An aspartate, carrying its negative charge on a β-strand beside a methionine and a phenylalanine, was the most distinctive residue of the site. It belonged to the target, a DUF2262 domain-containing protein from Paenibacillus, and the binder was a nanobody. Every structure and outcome here was a computational prediction, and none came from an assay.

Target sequence: MNNVEIQDEFWGMIVKDRDIDLYTCRKLLKGEEIEVAFMPDEDDLHEVIEYAKEIFSHLEENDMAFREYAADEVLNHCREYIVEGAVITKEELANRMWIESFSVGSGKSFDLSYNDDGICGNHIIMVFVDEQGEPCGVDIAG

Starting nanobody: QVQLQESGGGLVQPGGSLRLSCAASGTFFRSFYMGWYRQAPGKERELVASIDMHGKTKYAESVEGRFTISRDNVKNTLYLQMNSLKPEDTAMYYCRDFSRESWGQGTQVTVSS

A model of the two together, with the target as the first chain:
Amino acid sequence: MNNVEIQDEFWGMIVKDRDIDLYTCRKLLKGEEIEVAFMPDEDDLHEVIEYAKEIFSHLEENDMAFREYAADEVLNHCREYIVEGAVITKEELANRMWIESFSVGSGKSFDLSYNDDGICGNHIIMVFVDEQGEPCGVDIAG
Amino acid sequence: QVQLQESGGGLVQPGGSLRLSCAASGTFFRSFYMGWYRQAPGKERELVASIDMHGKTKYAESVEGRFTISRDNVKNTLYLQMNSLKPEDTAMYYCRDFSRESWGQGTQVTVSS
């Protein structure tokens, strides 16, 4: 019936959904509040939370490789979602992306959700990342 | 803000099939998890199926093997394929976006024995 609240020294308050194995918190990343989700499934929550800290640290330093991957995929495979009249390069798209949220699942997989400054209209760009830390797909959501 | 609208319910014979849809209006959804709930008269609303943004699914034991949840992120649409329907599946079905605490208005499924 009630959500569970967990206090974490790094993440602050983490809230578990009553009905599903979803834990969420909010955290400032480069001055912007983002949402972070932990979805441990069969894994230990502590391990997922700790791995998420590694991901967060990487995003604080430099997420350009993910943004460049996503931009390349959008321009090559999802161009129909780019608003009419936009002339944009990979570099322009990548430089106008910023992260809104990320989630960490079981087996060290994770995904990143990017706002793209309206270049794809009301959609966002999702980047899927495998357990080796390599981007392995893009989806357009929204 | 964001509104969820279920459709696809109806009257069906035992053993029949229905496909429910849940569409967001006005905006796109950015949900880590989506799900279908159902509520039969006099009973509490129960989670039937859930799907995360990676496509991983979970089902209530009573529907596993018969129901399939899926999502289309570009169309902002969540689906529930219901096969081998039984009278006990009769309920109002609701979709939920777990990230936004949003609920739909519901669509009625009636399985007539």

Numbering ran sequentially along each chain, without an antibody scheme. The nanobody's CDR1 loop lay across the target's strands, CDR2 reached that aspartate, Asp111, and CDR3 met the target's loop around Asp17 and Asp19. Each mutant was built on the incumbent, the best design so far, and compared with it. Edited residues were always the binder's, and the partners they touched were the target's.

With Phe28 to Met, Arg30 to Glu, Phe32 to Trp and Tyr33 to Arg in CDR1, the binder was predicted to fall far short of the incumbent. Glu30 lost the salt bridge to the target's Glu100, Met28 only grazed its partners, and Trp32 left Glu35, Ala37 and Ser103 for Met126 and Ala141. Arg33 gained a salt bridge to Glu35 but gave up Ile20, apparently too little return for so much disturbed packing.

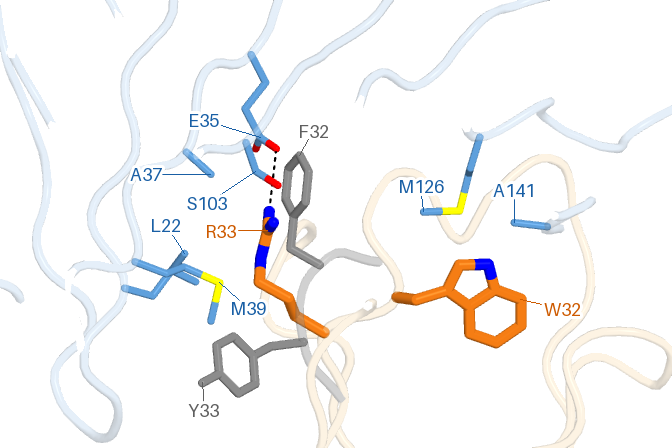
Phe32 to Trp and Tyr33 to Arg near the target's Glu35, Ala37 and Met126, with the old binder laid onto the new pose, old side chains gray, new ones orange and target residues blue. Here and below, any dashes link polar atoms that lie close in one sampled model; the text counts only contacts that most of the models share.

His54 to Arg and Thr57 to Ala, in CDR2, rendered the binder more potent in the prediction. His54 had hydrogen-bonded to the target's Asp111 and packed on Phe128. The longer, positive arginine kept that packing, formed a salt bridge with Asp111 and hydrogen-bonded to the backbone of Phe110 and Val129. Position 57 had no steady contact either way, making Arg54 the likelier cause. Both edits were carried forward.

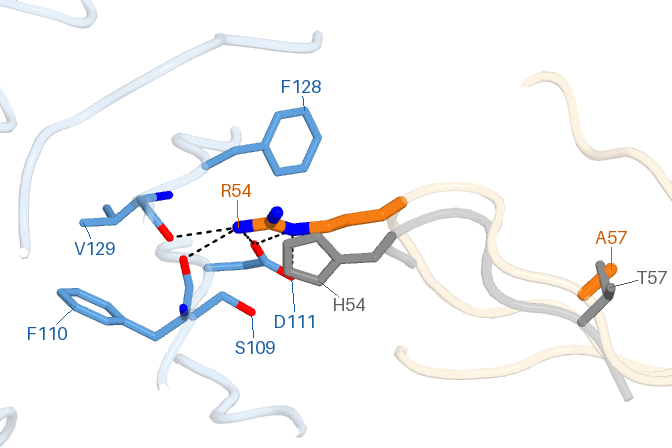
His54 to Arg and Thr57 to Ala, with the target's Phe110, Asp111, Phe128 and Val129.

The mutant bearing Arg54 to Ser and, in CDR3, Arg96 to Val was expected to engage the target less tightly than the incumbent. Serine merely brushed Phe128, and valine lost the salt bridges to Asp17 and Asp19. The binder's Arg30 switched from Glu100 to Asp111, but that seemingly could not replace the missing charges.

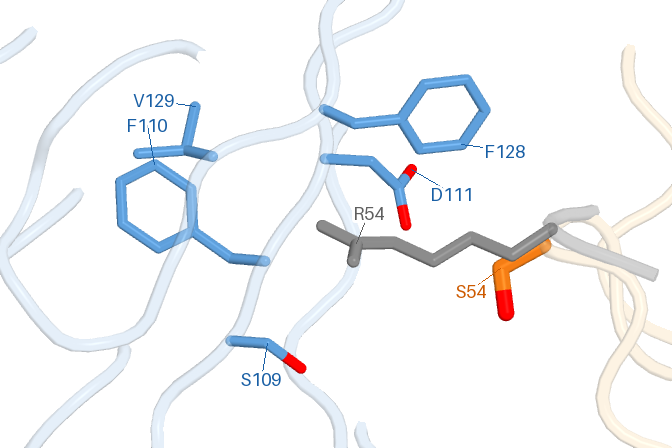
Arg54 to Ser beside the target's Asp111 and Phe128.

Once Phe28 to Leu and Ser50 to Thr were introduced, modelled binding became neither tighter nor weaker. Leu28 still packed on the target's Asn122, exchanging Ile124 for Gly142, and Thr50 grazed Ile20 as serine had. Position 28 seemed not to need a ring, but the incumbent stayed.

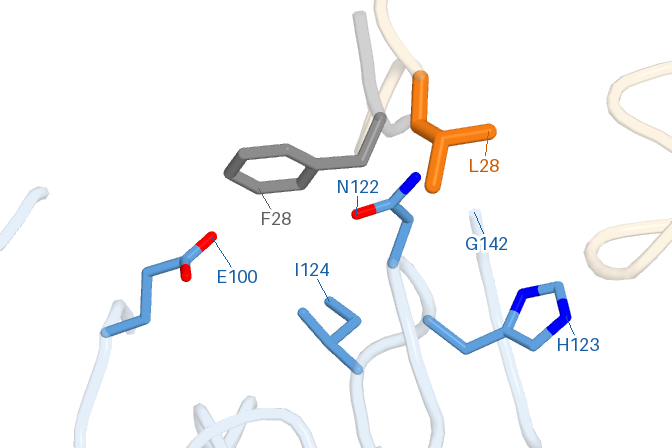
Phe28 to Leu near the target's Asn122, Ile124 and Gly142.

With Phe28 to Ile, Phe29 to Ala, Arg30 to Pro and Ser99 to Thr in place, the binder was predicted to outbind the incumbent. Ile28 retained the target's Asn122 and Ile124, while positions 29 and 99 remained marginal. Pro30 traded the Glu100 salt bridge for packing across Ile124, Met126 and Ala141, a nonpolar patch suited to its compact ring. The binder's Arg100 also gained a salt bridge to Glu35. No edit could be credited alone, and all four were carried forward.

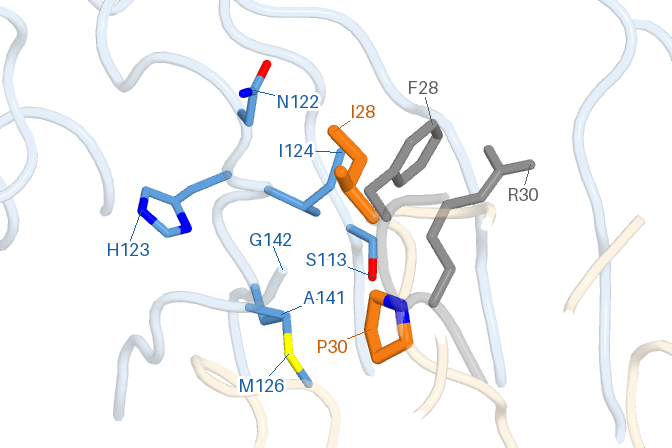
Phe28 to Ile and Arg30 to Pro with the target's Asn122, Ile124, Met126 and Ala141.

Tyr33 to Met and Phe98 to Tyr left the predicted potency about equal to the incumbent's, and were not kept. Methionine covered the target's Ile20, Leu22 and Met39 as tyrosine had, suggesting that nonpolar bulk was what mattered there. Tyr98 preserved the packing on Asp17 and Ile20 and added Leu22.

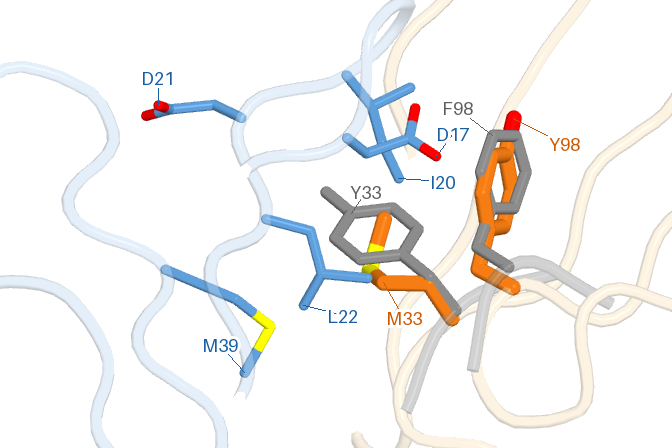
Tyr33 to Met and Phe98 to Tyr with the target's Asp17, Ile20, Leu22 and Met39.

The mutant carrying Ile28 to Leu, Pro30 to Gln, Ser50 to Val and Phe98 to Glu engaged the target far less tightly in the model. Gln30 hydrogen-bonded to Glu100 but abandoned Met126 and Ala141, and Leu28, tolerated earlier, now had no steady partner. Glu98 brought a negative charge close to Asp17. Repulsion and lost packing probably outweighed Val50's firmer contact with Ile20.

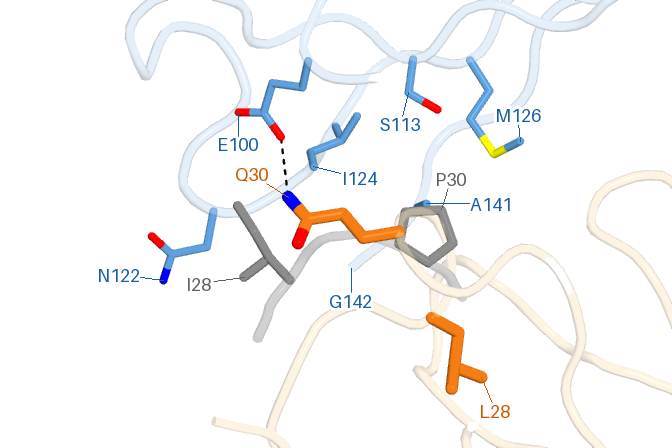
Pro30 to Gln and Ile28 to Leu near the target's Glu100, Asn122, Ile124 and Met126.

After Pro30 to His, Phe32 to Pro, Met53 to Lys and Arg54 to Tyr, the design became a weaker predicted binder. His30 left the nonpolar patch for the target's Ser113, and Pro32 covered a different stretch, at Leu22, Ala37 and Met39. Lys53 took over the salt bridge to Asp111, but Tyr54 lacked arginine's backbone hydrogen bonds. Pairing that charge was apparently not enough by itself.

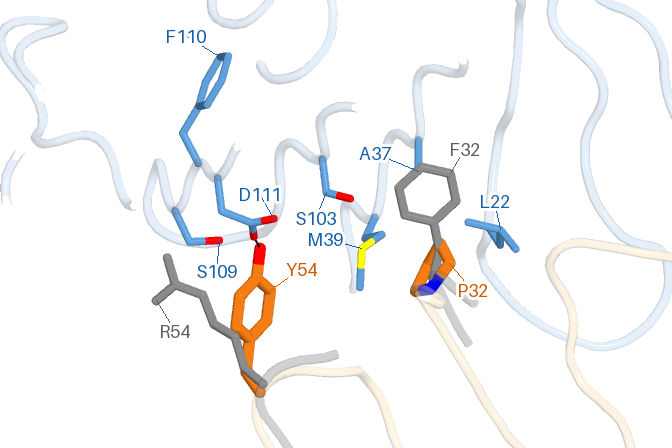
Phe32 to Pro and Arg54 to Tyr with the target's Leu22, Ala37, Met39 and Asp111.

With Pro30 to Tyr, Tyr33 to Asp, Met53 to Phe and Arg54 to Ala, the binder was computed to underperform the incumbent by a wide margin. The new rings both found nonpolar partners, including the target's Met126. However, the short, charged Asp33 lost Leu22 and Met39, and Ala54 lost Asp111 and the backbone hydrogen bonds, which plausibly explained the drop.

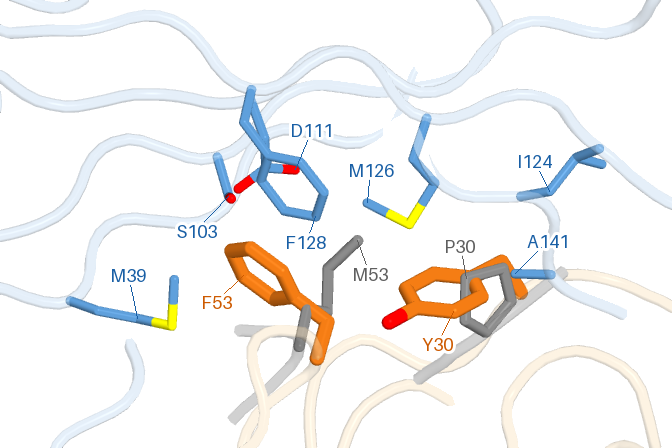
Pro30 to Tyr and Met53 to Phe near the target's Ile124, Met126 and Phe128.

Ala29 to His, Phe98 to Ser, Thr99 to Leu and Glu101 to Ala lowered the predicted potency. His29 hydrogen-bonded to the target's Glu100, Leu99 packed on Glu35, and Ala101 lost both a hydrogen bond to Asn3 and an unfavorable approach to Asp17. Ser98 could not reproduce the ring's packing on Asp17 and Ile20. Salt bridges from the binder's Arg96 to Asp19 and Arg100 to Glu35 also vanished, suggesting a loosened CDR3.

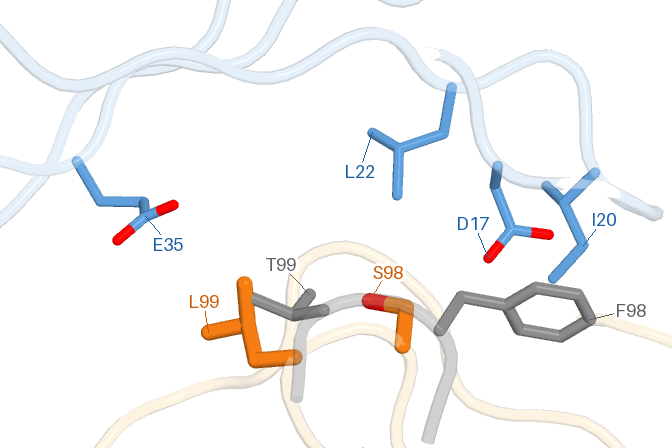
Phe98 to Ser and Thr99 to Leu with the target's Asp17, Ile20 and Glu35.

The mutant with Phe32 to Val and Met53 to Thr was predicted to hold the target less tightly. Thr53 kept Met126 and added a hydrogen bond to Asp111. Val32 retained Ala37 and Ser103 and reached Met39, but lost Glu35, Val36 and Ser101, so the missing ring was the likelier cost.

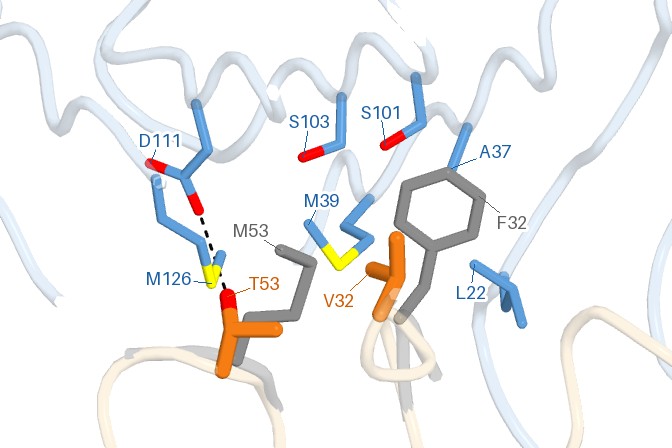
Phe32 to Val and Met53 to Thr near the target's Ala37, Ser103, Asp111 and Met126.

Once Ala29 to Ser, Phe32 to Leu, Arg54 to Tyr and Lys56 to Arg were made, modelled binding became much weaker. Ser29 hydrogen-bonded to the target's Glu100, but Leu32 held only Ala37 and Ser103, and Tyr54 again lacked the salt bridge and backbone bonds. Arg56 lost lysine's salt bridge to Asp41: preserving a charge did not guarantee preserving its contact.

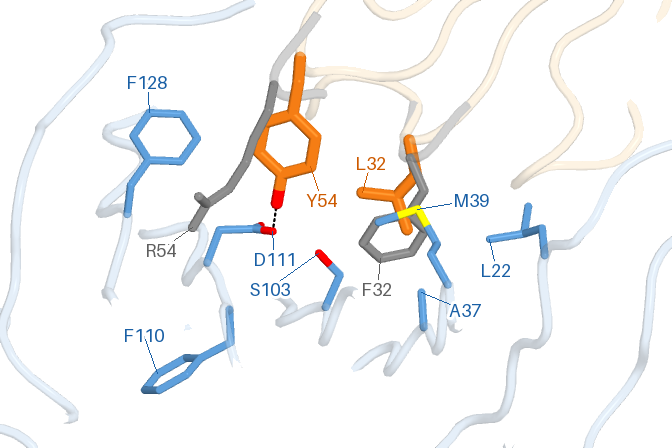
Phe32 to Leu and Arg54 to Tyr with the target's Ala37, Ser103, Asp111 and Phe128.

With Ser50 to Trp, Asp52 to Trp, Arg96 to Lys and Phe98 to Ala, the binder appeared in the prediction to trail the incumbent badly. The tryptophans packed on the target's Ile20 and Met39. Yet Lys96 paired only with Asp17, where arginine's broader head had also reached Asp19, and Ala98 scarcely touched the loop. Added bulk in CDR2 seemed no substitute for that CDR3 grip.

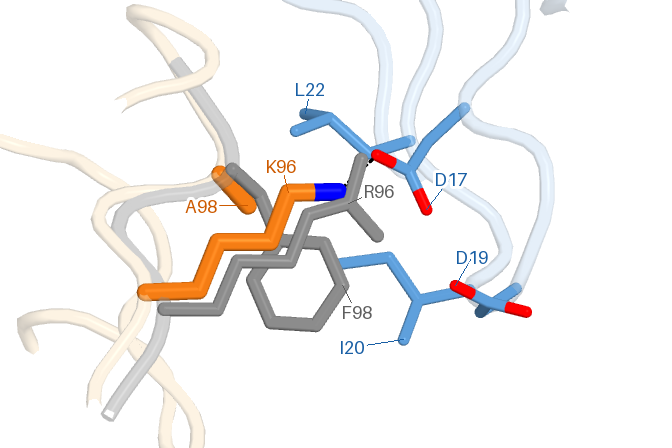
Phe98 to Ala and Arg96 to Lys beside the target's Asp17, Asp19 and Ile20.

Arg54 to Asn and Phe98 to Lys made the binder far less potent by prediction. The mutant had no reliable placement on the target, so its contacts could not explain the result, although both replaced residues had been well engaged.

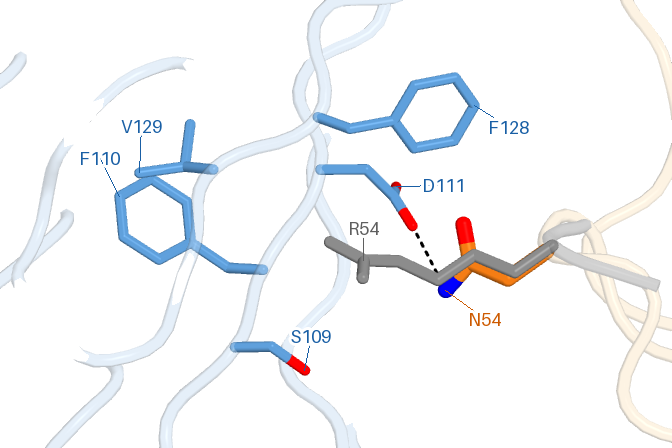
Arg54 to Asn with the target's Phe110, Asp111 and Phe128.

The mutant bearing Phe32 to His, Lys56 to Pro, Arg96 to Thr and Phe98 to Leu was expected to bind far less tightly. Positions 56 and 96 lost their salt bridges, Leu98 kept only the target's Ile20, and His32 moved to Ser113 and Met126. The whole binder shifted, perhaps because separate anchors had gone together.

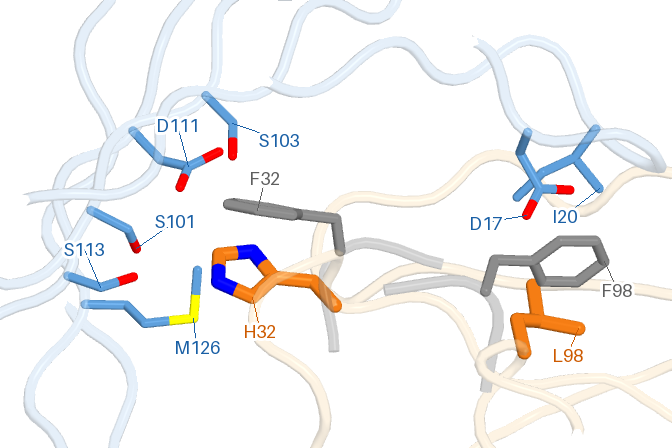
Phe32 to His and Phe98 to Leu near the target's Ile20, Ser113 and Met126.

After Tyr33 to Asn, Arg54 to Gly, Arg100 to Met and Glu101 to Leu, predicted binding became far weaker. The edits removed side chains that had met the target's Leu22, Asp111 and Glu35, but the new pose was too uncertain to apportion blame.

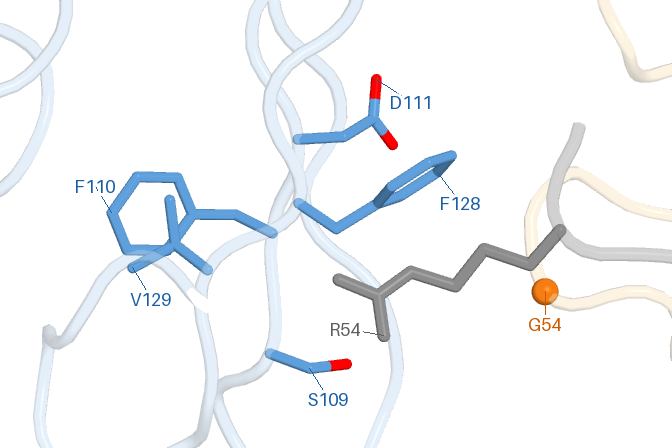
Arg54 to Gly with the target's Asp111, Phe128 and Val129.

With Pro30 to Asp, Phe32 to Tyr, Thr99 to Pro and Glu101 to Arg, the binder was predicted to roughly match the incumbent, which stayed. Tyr32 spread onto the target's Leu22, Thr24 and Met39 and hydrogen-bonded to Glu35, while Pro99 packed on Leu22 and Thr24. Asp30 traded the nonpolar patch for a hydrogen bond to Ser101 and sat near the like-charged Glu35 and Glu100, while Arg101 approached Arg18. Gains and penalties may have cancelled.

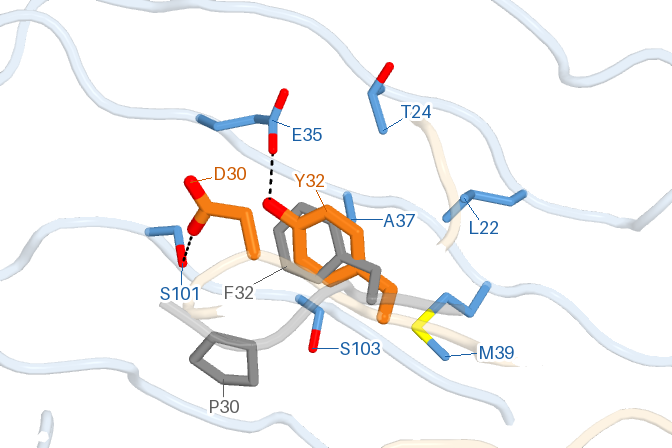
Phe32 to Tyr and Pro30 to Asp with the target's Thr24, Glu35, Ala37 and Ser101.

Ala29 to Ile, Met34 to Leu, Met53 to Ile and Glu101 to Asp raised the predicted potency. Ile29 packed on the target's Glu100, Ile53 kept Met126, and position 34 still had no steady contact. Glu101 had hydrogen-bonded to Asn3 but lain near the like-charged Asp17, whereas the shorter Asp101 formed a salt bridge with Arg18. That pairing and the added packing plausibly helped, although the binder's Arg96 now also sat near Arg18. All four edits were kept.

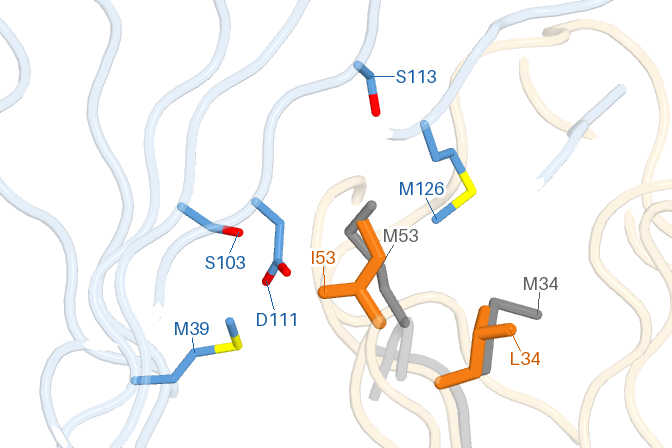
Met53 to Ile and Met34 to Leu, with the target's Met39, Asp111 and Met126.

That mutant was the overall best, with a confidently modelled interface and far stronger predicted binding than the starting nanobody.

Final nanobody: QVQLQESGGGLVQPGGSLRLSCAASGTIIPSFYLGWYRQAPGKERELVASIDIRGKAKYAESVEGRFTISRDNVKNTLYLQMNSLKPEDTAMYYCRDFTRDSWGQGTQVTVSS

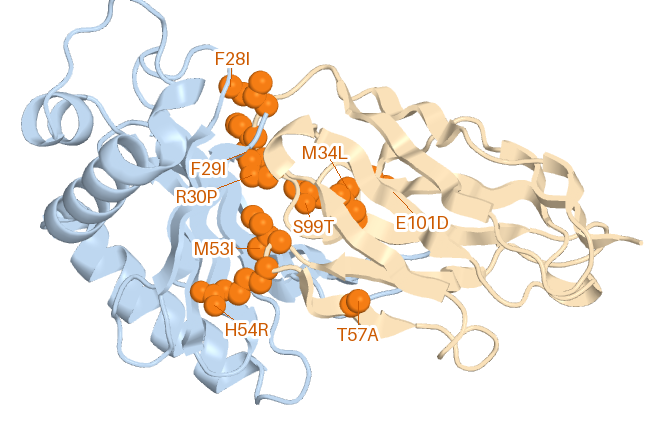
The whole final complex, with the target pale blue, the binder pale orange and side chains that differ from the start as orange spheres.

Overall, the predictions favored positive side chains placed against the target's acids: Arg54 at Asp111 and the nearby backbone, Arg96 at Asp17 and Asp19, Lys56 and Lys58 at Asp41, and Arg100 at Glu35. The target's Arg18 was suited instead by an aspartate at binder position 101. For packing, they favored phenylalanine or tyrosine at 32 over the strands and at 98 against Ile20, tyrosine or methionine at 33, and compact nonpolar residues at 28, 30 and 53 around the target's Ile124 and Met126. The unedited framework residues Tyr37, Asn73 and Val74 completed the interface.

The predictions disfavored mutants that replaced Arg54 or Arg96, gave up the six-membered ring at 32 or 98, or put a charge at 33 or 98. Because edits always came in groups, these preferences were inferences from recurring patterns, and no single position was tested alone.